# Side-chain replacements in a nanobody against an Arcanobacterium SecC motif-containing protein

The surface covered by the starting nanobody combined an aromatic patch, a loop bearing charged and polar side chains, and a strand on which an aspartate lay among hydrophobic residues. It belonged to a SecC motif-containing protein from Arcanobacterium, possibly a single domain of it. All structures and binding effects reported here, however plausible, were computed rather than measured.

Target sequence: MGYMVTQCPCGDGLYKDCCEPLHDGMRVAQTPEELMRSRYSAYALKRDNYVFATWHPRTRPTDVSCTGIEWARLRIIDTKADQVEFEASYLDDGVPGIMRERSVFVQRAGRWFYLDALSIE

Starting nanobody: QVQLVESGGGSAQPGGSLRLSCAVSGSTLSIYLMGWFRQAPGKQRELVARIAKAMSLRNYADSVKGRFTISRDNGWNTVYLQSNSLKPEDSAVYYCNVRLYSYETDETYAYWGQGTQVTVSS

The two are predicted to dock like this:
């Protein structure tokens, strides 16, 4: 099956076993790290609806378009309670770069949402 | 007191370029979204470009895609608009907009610049 040969962009195994069930709404992220990984994969796969739906409404832009940046590699640096720090490599219209972000998440009614970035390098 | 200082407006010939800047000072809150809007006489204010802190997600009006580029400084206190291949239709007052989030009150705030005129000769 085509599903079994496709690696998840977040680096955590096959897409069908990792982020696809979250993207398809079959389950919700259980931790801030799981949500962060699934949002990273959604950015990489241009799943605009998933990025929008998992963004806290208070800080969410009115629309999301995941164009312009090709995300290449994700590395988790640190996790605690409601925060995840990560490093991501990318191409921005062909120009390579690396970013590092410490993200804050909130949980509402059993669902985790992205809220804000405390720092970006 | 939050202050927005816009600069870089002015006159250009068709095909020319201008670089707009908006510096934000006086804020202790998290700036999570910055952008540029414009308003021509008799028209409604419209989004030109926006950049979110999250993954540096950018959004552009269809009319400026490929010609305008939004960017920011490393400290997320200044937002820029590089406006290339200018057309007479780009003539408008350009407004900087920033959105701030308060962790203490769980509220958001929006601030607008005073506007800077961009005029592209026809």
């Amino acid at each position: 099956m085509g599903y079994m040969v496709t690696q998840c962009p977040c680096g955590d195994g096959l897409y069908k076993d990792c982020c696809e069930p979250l993207h398809d709404g079959m389950r919700v992220a259980q931790t801030p790290e799981e949500l962060m990984r699934s949002r990273y994969s959604a950015y990489a796969l241009k799943r605009d609806n998933y990025v929008f739906a998992t963004w806290h409404p208070r800080t969410r832009p009115t629309d999301v378009s995941c164009t312009g940046i090709e995300w290449a590699r994700l590395r988790i640096i640190d996790t605690k309670a409601d925060q995840v720090e990560f490093e991501a490599s990318y191409l921005d219209d062909g120009v390579p770069g690396i970013m590092r972000e410490r993200s804050v998440f909130v949980q509402r009614a059993g669902r985790w949402f992205y809220l804000d970035a405390l720092s970006i390098e | 007191q939050v202050q927005l200082v816009e600069s870089g407006g002015g006159s250009a010939q068709p095909g020319g370029s201008l670089r707009l800047s908006c510096a934000v000072s006086g804020s202790t809150l998290s700036i999570y979204l910055m952008g540029w809007f414009r308003q021509a006489p008799g028209k409604q204010r419209e989004l030109v470009a926006r950049i979110a802190k999250a993954m540096s997600l950018r959004n552009y009006a269809d009319s400026v895609k490929g010609r305008f580029t939004i960017s920011r400084d490393n400290g997320w206190n200044t937002v820029y608009l590089q406006s290339n291949s200018l057309k007479p239709e780009d003539s408008a007052v350009y407004y900087c907009n920033v959105r701030l989030y308060s962790y203490e009150t769980d509220e958001t705030y929006a601030y607008w610049g005073q506007g800077t005129q961009v005029t592209v000769s026809s």

Numbering runs sequentially along each chain and follows no antibody scheme. Of the three binding loops, CDR1 met the target's loop and strand, CDR2 spanned both and reached the aromatic patch, and CDR3 lay against target Arg58, Thr59, Leu115, Asp116 and Leu118. Each step made replacements in the incumbent, the best binder so far, and was compared with it.

## Step 1

With p.Lys53Ser + p.Ala54Ile in CDR2, the nanobody was a far poorer predicted binder. Binder Lys53 had formed a salt bridge with target Asp116, hydrogen-bonded to the Ala117 backbone and lain along Ile120, while binder Ala54 sat against target Trp55 and Tyr114. The variant could not be placed reliably. Serine lacks lysine's charge and reach, and isoleucine may have crowded the aromatics.

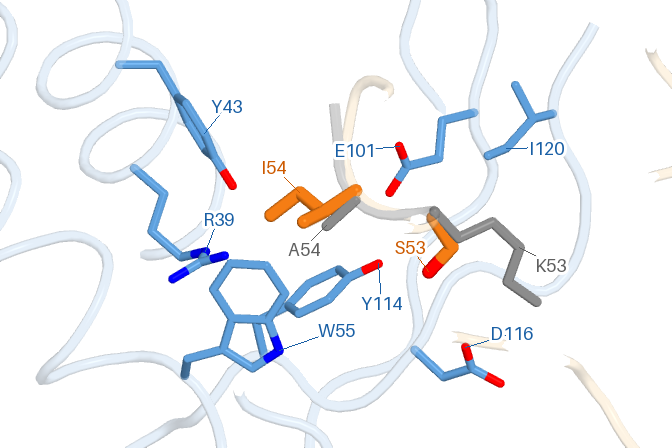
Close-up of p.Lys53Ser + p.Ala54Ile, laid onto the incumbent's pose near target Trp55, Tyr114 and Asp116, with old side chains gray, new ones orange and target residues blue. Each close-up shows one of several predicted models, with close polar atoms joined by dashes; a bond that most other predictions lack is treated as absent in the text.

## Step 2

The pair p.Leu33Val + p.Tyr103Trp was predicted to destabilize the complex severely. In CDR1, binder Leu33 had rested on target Pro61; in CDR3, binder Tyr103 had hydrogen-bonded to target Asp116 and leaned on Leu118. No dependable binding mode emerged. Valine's shorter reach or tryptophan's bulk and missing hydroxyl could have been responsible.

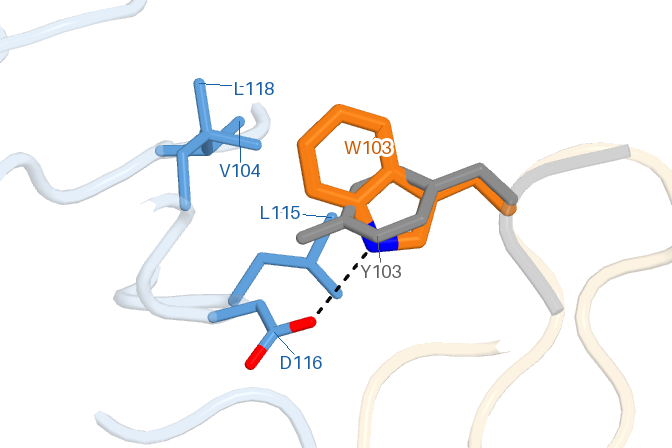
The p.Tyr103Trp replacement beside target Val104, Leu115, Asp116 and Leu118.

## Step 3

A much poorer predicted binder resulted from p.Ser30Asn + p.Tyr103Arg, in CDR1 and CDR3. Both original hydroxyl-bearing residues had hydrogen-bonded to target Asp116. Although arginine could in principle pair with that aspartate, the nanobody adopted another orientation, in which its Arg103 only grazed target Asp48 and Ser65 and its Asn30 had no lasting partner.

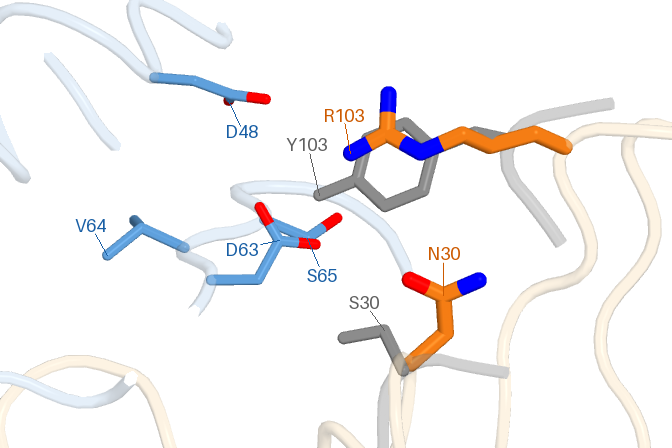
The p.Ser30Asn + p.Tyr103Arg variant near target Asp48 and Ser65, with the old binder laid onto the new pose.

## Step 4

In CDR3, p.Tyr103Phe + p.Glu107Leu was predicted to destabilize the complex greatly. Binder Phe103 lay against target Val104, Leu115, Asp116 and Leu118 but could not hydrogen-bond to the aspartate. Binder position 107 only brushed target Arg58 before and after. The missing hydroxyl was a plausible cause, though removing a negative charge near that arginine may also have mattered.

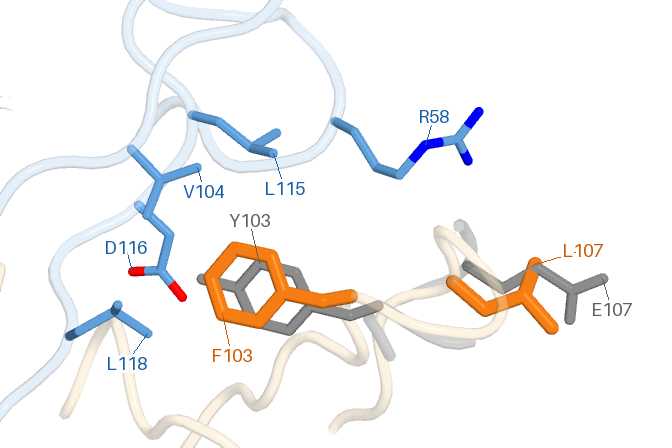
View of p.Tyr103Phe + p.Glu107Leu with target Arg58, Val104, Leu115, Asp116 and Leu118.

## Step 5

Combining p.Lys53Asn + p.Asp106Gly gave a far poorer predicted binder. These neutral residues removed the charges behind salt bridges from CDR2 to target Asp116 and from CDR3 to target Arg58. The modelled placement became unreliable, suggesting that at least one of these pairings helped to anchor the nanobody.

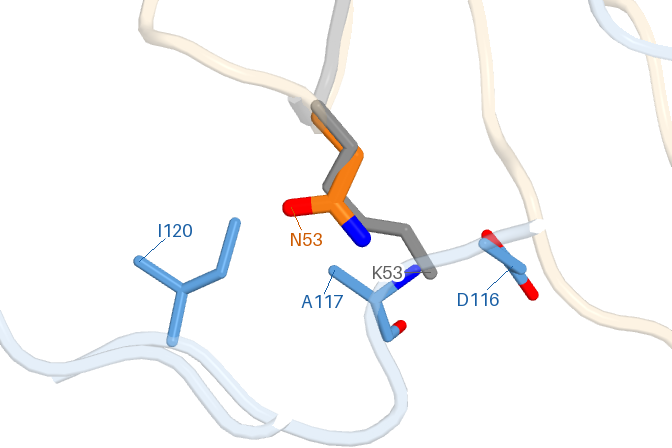
The p.Lys53Asn replacement near target Asp116, Ala117 and Ile120, with the variant laid onto the incumbent's pose.

## Step 6

The pair p.Tyr32Phe + p.Leu57Thr was predicted to stabilize the complex, and the variant became the incumbent. In CDR1, binder Phe32 rested on target Thr59 as the tyrosine had. In CDR2, binder Leu57 had lain against target Trp55 and Val64, whereas Thr57 met target Tyr43 and hydrogen-bonded to it. Binder Met55 lost contact with target Met99. A small hydroxyl-bearing residue may suit this edge of the aromatic patch, although neither replacement was tested alone.

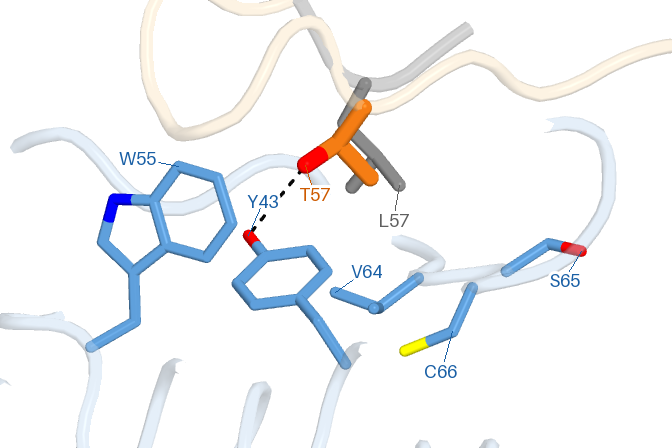
The p.Leu57Thr replacement among target Tyr43, Trp55 and Val64.

## Step 7

With p.Leu33Arg + p.Arg50Leu, the nanobody was a poorer predicted binder. Binder Arg33 kept the CDR1 contact with target Pro61 and added a hydrogen bond to the target's Arg60 backbone. In CDR2, however, nonpolar Leu50 gave up the arginine's hydrogen bond to target Thr62 and found no consistent partner. The new bond apparently did not repay that loss.

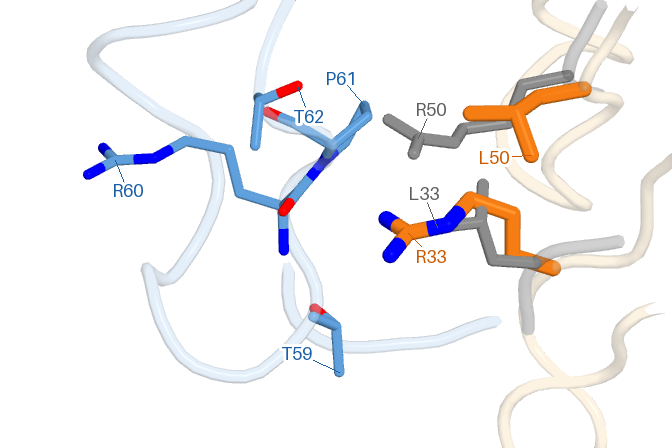
Close-up of p.Leu33Arg + p.Arg50Leu beside target Arg60, Pro61 and Thr62.

## Step 8

Introducing p.Ala52Trp + p.Lys53Arg into CDR2 was predicted to destabilize the complex severely. Binder Ala52 had sat directly against target Trp55, perhaps leaving no room for a large ring. Arginine retained the charge with which Lys53 had engaged target Asp116, but has a broader tip. No trustworthy pose was obtained to separate these possibilities.

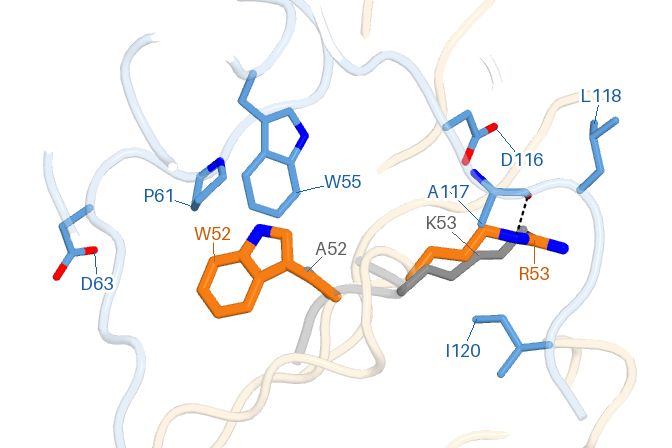
View of p.Ala52Trp + p.Lys53Arg with target Trp55, Asp116, Ala117 and Ile120.

## Step 9

The CDR1 pair p.Phe32Tyr + p.Leu33Glu left the predicted stability of the complex about unchanged, and the incumbent was kept. Either ring at binder position 32 rested on target Thr59, while binder Glu33 only skimmed target Pro61. The leucine's hydrophobic contact therefore seemed dispensable, unless the restored tyrosine offset its loss.

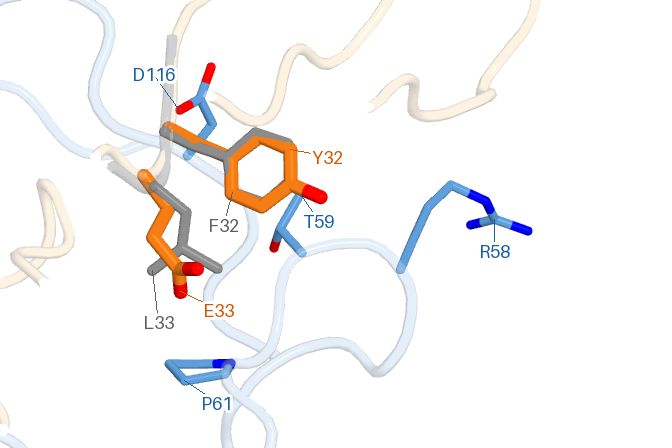
The p.Phe32Tyr + p.Leu33Glu replacements beside target Thr59 and Pro61.

## Step 10

A far poorer predicted binder came from p.Met55Ala + p.Tyr103Met. In CDR2, binder Met55 had nestled among target Tyr40, Tyr43, Trp71 and Phe86, a pocket that alanine would leave largely empty. In CDR3, methionine could not reproduce the tyrosine's hydrogen bond to target Asp116. The variant's position on the target was uncertain.

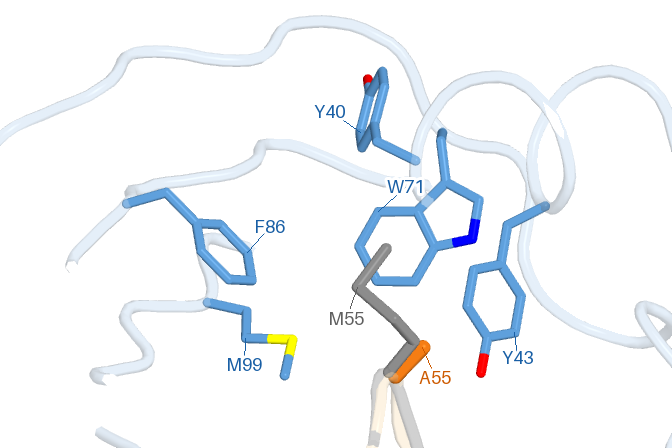
The p.Met55Ala replacement amid target Tyr40, Tyr43, Trp71, Phe86 and Met99.

## Step 11

Together, p.Ala52Leu + p.Tyr103Trp were predicted to destabilize the complex greatly. Both enlarged residues that already touched the target, one in CDR2 at target Trp55 and one in CDR3 at target Asp116 and Leu118. No reliable placement emerged. Crowding was plausible, but each position had now been enlarged only alongside other changes.

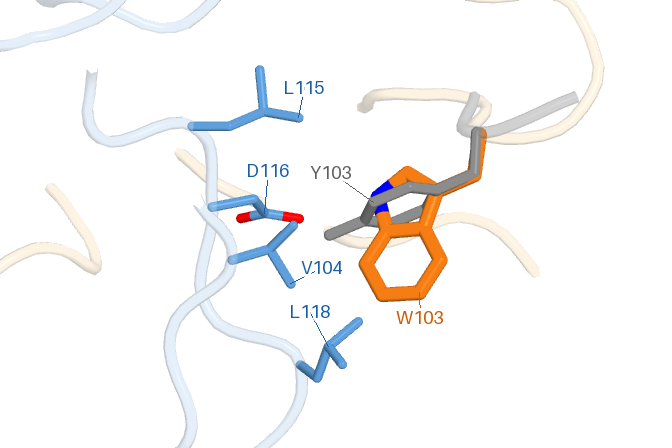
The p.Tyr103Trp replacement near target Leu115, Asp116 and Leu118, with the variant laid onto the incumbent's pose.

## Step 12

The variant carrying p.Phe32Asn + p.Lys53Trp was a much poorer predicted binder. It bound in a different orientation: binder Asn32 left target Thr59 to hydrogen-bond with the backbone of target Ile98 and Arg100, and binder Trp53 merely grazed target Tyr90. These contacts apparently could not replace the original arrangement, including the lysine's salt bridge to target Asp116.

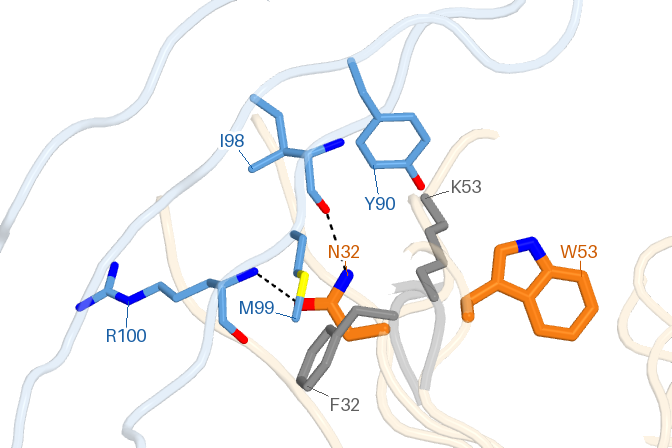
The p.Phe32Asn + p.Lys53Trp variant near target Tyr90, Ile98 and Arg100, with the old binder laid onto the new pose.

## Step 13

Severe destabilization of the complex was predicted for p.Tyr103Lys + p.Asp106Leu in CDR3. The nanobody shifted, so that its Lys103 lay against target Val95 instead of Asp116, and its Leu106 lacked the aspartate's hold on target Arg58. Binder Ser30, Arg50 and Lys53 also lost hydrogen bonds, suggesting that CDR3 had helped to position the other loops.

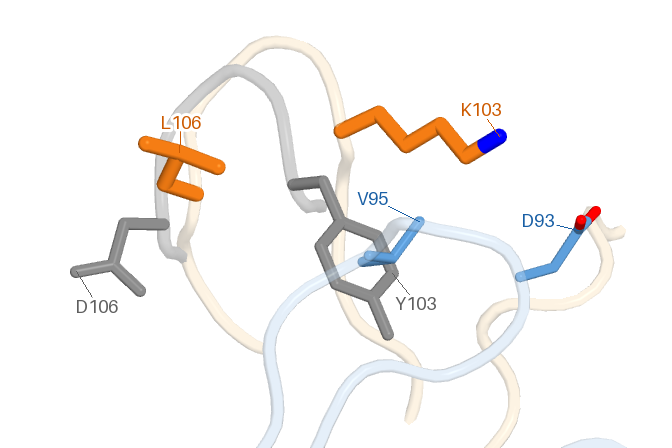
The p.Tyr103Lys + p.Asp106Leu variant near target Asp93 and Val95, with the old binder laid onto the new pose.

## Step 14

With p.Leu33Phe + p.Thr108Phe, the nanobody was a far poorer predicted binder. The original CDR1 and CDR3 residues had touched target Pro61 and Arg58, respectively. The variant had no well-defined pose, so contacts offered no explanation, although one or both rings may have been too bulky beside this target loop.

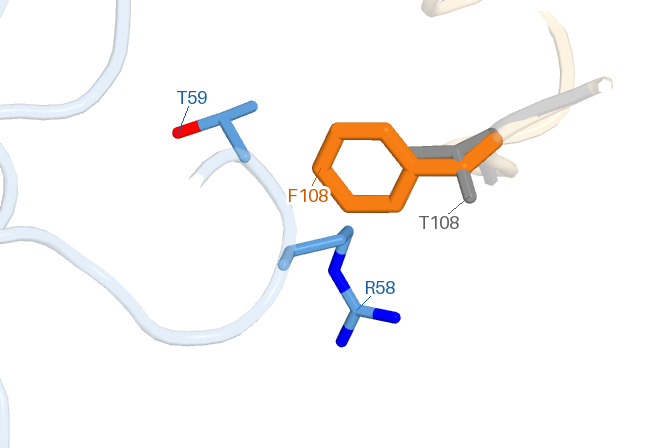
The p.Thr108Phe replacement near target Arg58 and Thr59, with the variant laid onto the incumbent's pose.

## Step 15

The pair p.Ser30Trp + p.Met55Phe was predicted to destabilize the complex greatly. Tryptophan displaced the small CDR1 hydroxyl that had bonded to target Asp116. Phenylalanine remained hydrophobic, but its rigid ring may have fitted the target's aromatic pocket less readily than flexible methionine. The binding mode could not be established.

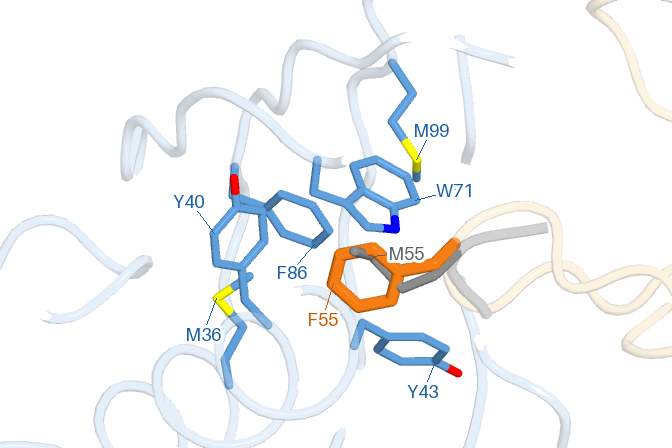
The p.Met55Phe replacement among target Tyr40, Tyr43, Trp71 and Phe86.

## Step 16

In CDR2, p.Ala54Tyr + p.Ser56Val produced a much poorer predicted binder. Binder Tyr54 added target Arg39, Tyr43, Phe86 and Glu101 to the alanine's neighbors, Trp55 and Tyr114. Binder position 56 exchanged a faint contact with target Ile69 for one with Tyr90.

Elsewhere, binder Tyr103 lost its hydrogen bond to target Asp116, framework Trp76 left target Ile120, and binder Tyr101 moved from target Thr59 to Asp116. The larger ring may have gained local contact at the expense of the overall fit.

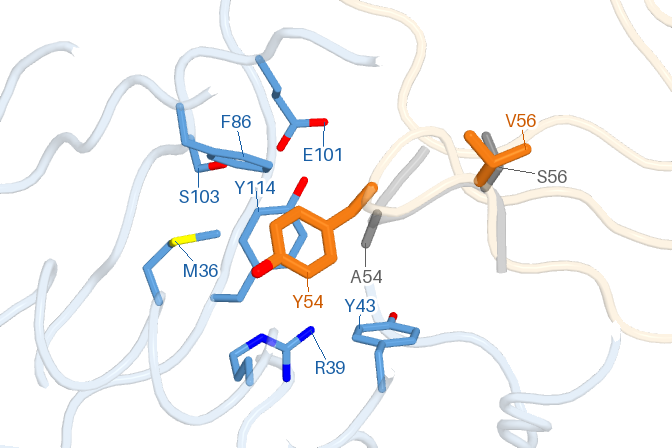
View of p.Ala54Tyr + p.Ser56Val with target Arg39, Tyr43, Phe86, Glu101 and Tyr114.

## Step 17

Combining p.Phe32Tyr + p.Ser56Arg produced a better predicted binder, which became the incumbent. Binder Tyr32 kept the CDR1 contact with target Thr59. In CDR2, where serine had only brushed target Ile69, Arg56 lay along target Ile69 and Tyr90, hydrogen-bonded to Tyr90 and formed a salt bridge with Asp92. The backbone of binder Met55 also gained a hydrogen bond to target Glu101. Arginine's long stem and charged tip plausibly suited this mixed hydrophobic and acidic surface, though it was not tested alone.

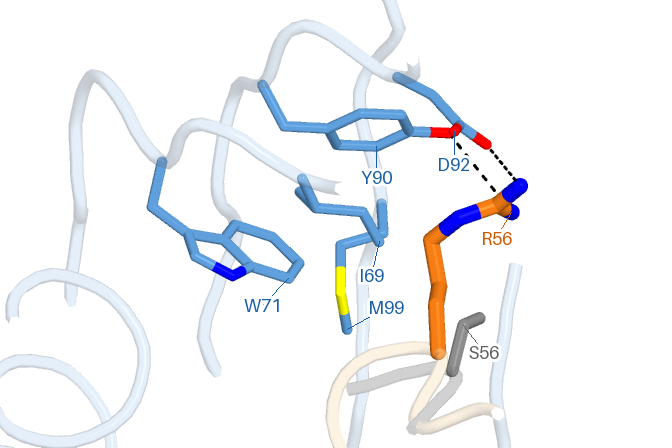
The p.Ser56Arg replacement beside target Ile69, Tyr90 and Asp92.

## Step 18

The pair p.Arg50Ala + p.Tyr101Asp was predicted to destabilize the complex severely. In CDR2, binder Ala50 lost the hydrogen bond to target Thr62. In CDR3, binder Tyr101 had spanned target Arg58, Thr59 and Leu115; Asp101 kept Thr59 and formed a salt bridge with Arg58, but lay close to the like charge of target Asp116. Binder Met55 also lost its backbone bond to target Glu101. Repulsion and lost contacts probably outweighed the new salt bridge.

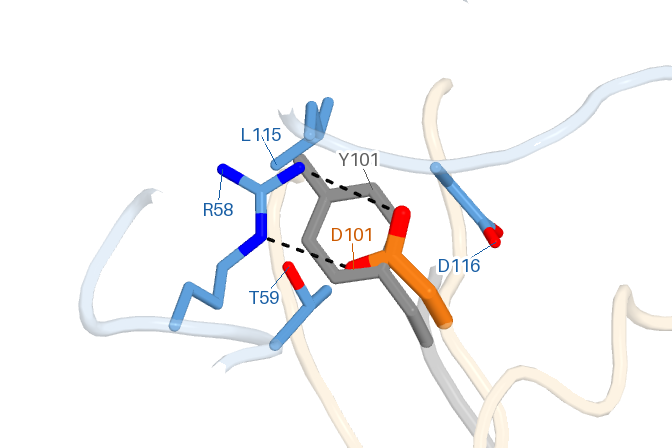
The p.Tyr101Asp replacement among target Arg58, Thr59, Leu115 and Asp116.

## The final design

The best design was the incumbent from step 17, a far better predicted binder than the starting nanobody, with a confidently modelled interface. Because position 32 had returned to tyrosine, the net change was p.Ser56Arg + p.Leu57Thr.

Final nanobody: QVQLVESGGGSAQPGGSLRLSCAVSGSTLSIYLMGWFRQAPGKQRELVARIAKAMRTRNYADSVKGRFTISRDNGWNTVYLQSNSLKPEDSAVYYCNVRLYSYETDETYAYWGQGTQVTVSS

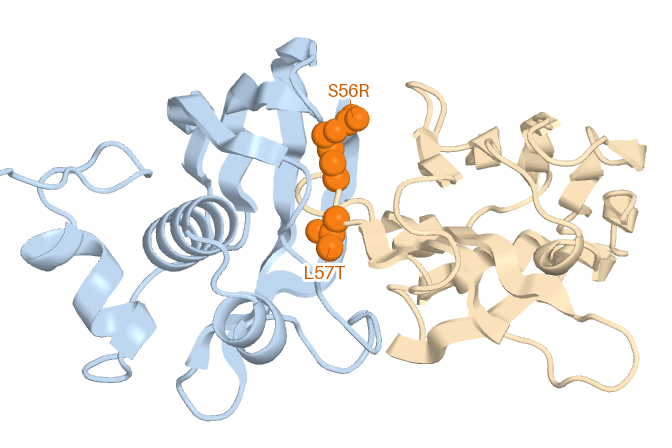
The whole final complex, with the target pale blue, the binder pale orange and side chains that differ from the start as orange spheres.

## What the target wants from a binder

The predictions favored a CDR2 shaped closely to the aromatic patch: small residues at binder positions 52 and 54 against target Trp55, and flexible, hydrophobic Met55 among target Tyr40, Tyr43, Trp71 and Phe86. At the patch's edge they favored binder Arg56, reaching target Tyr90 and Asp92, together with Thr57, bonded to target Tyr43. Binder Arg58 also paired with target Asp92.

Target Asp116 was best served by binder Ser30, Lys53 and Tyr103; every variant that replaced one of them was a far poorer predicted binder. Along the target's loop, the favored arrangement placed binder Tyr101, Asp106 and Thr108 against target Arg58, and binder Arg50 at target Thr62. Binder position 32 accepted either tyrosine or phenylalanine.

The predictions argued against added bulk at close contacts, loss of charged or hydroxyl partners, and negative charge beside target Asp116, even when a replacement made new contacts. Since all replacements came in pairs, these preferences for individual positions remained inferences.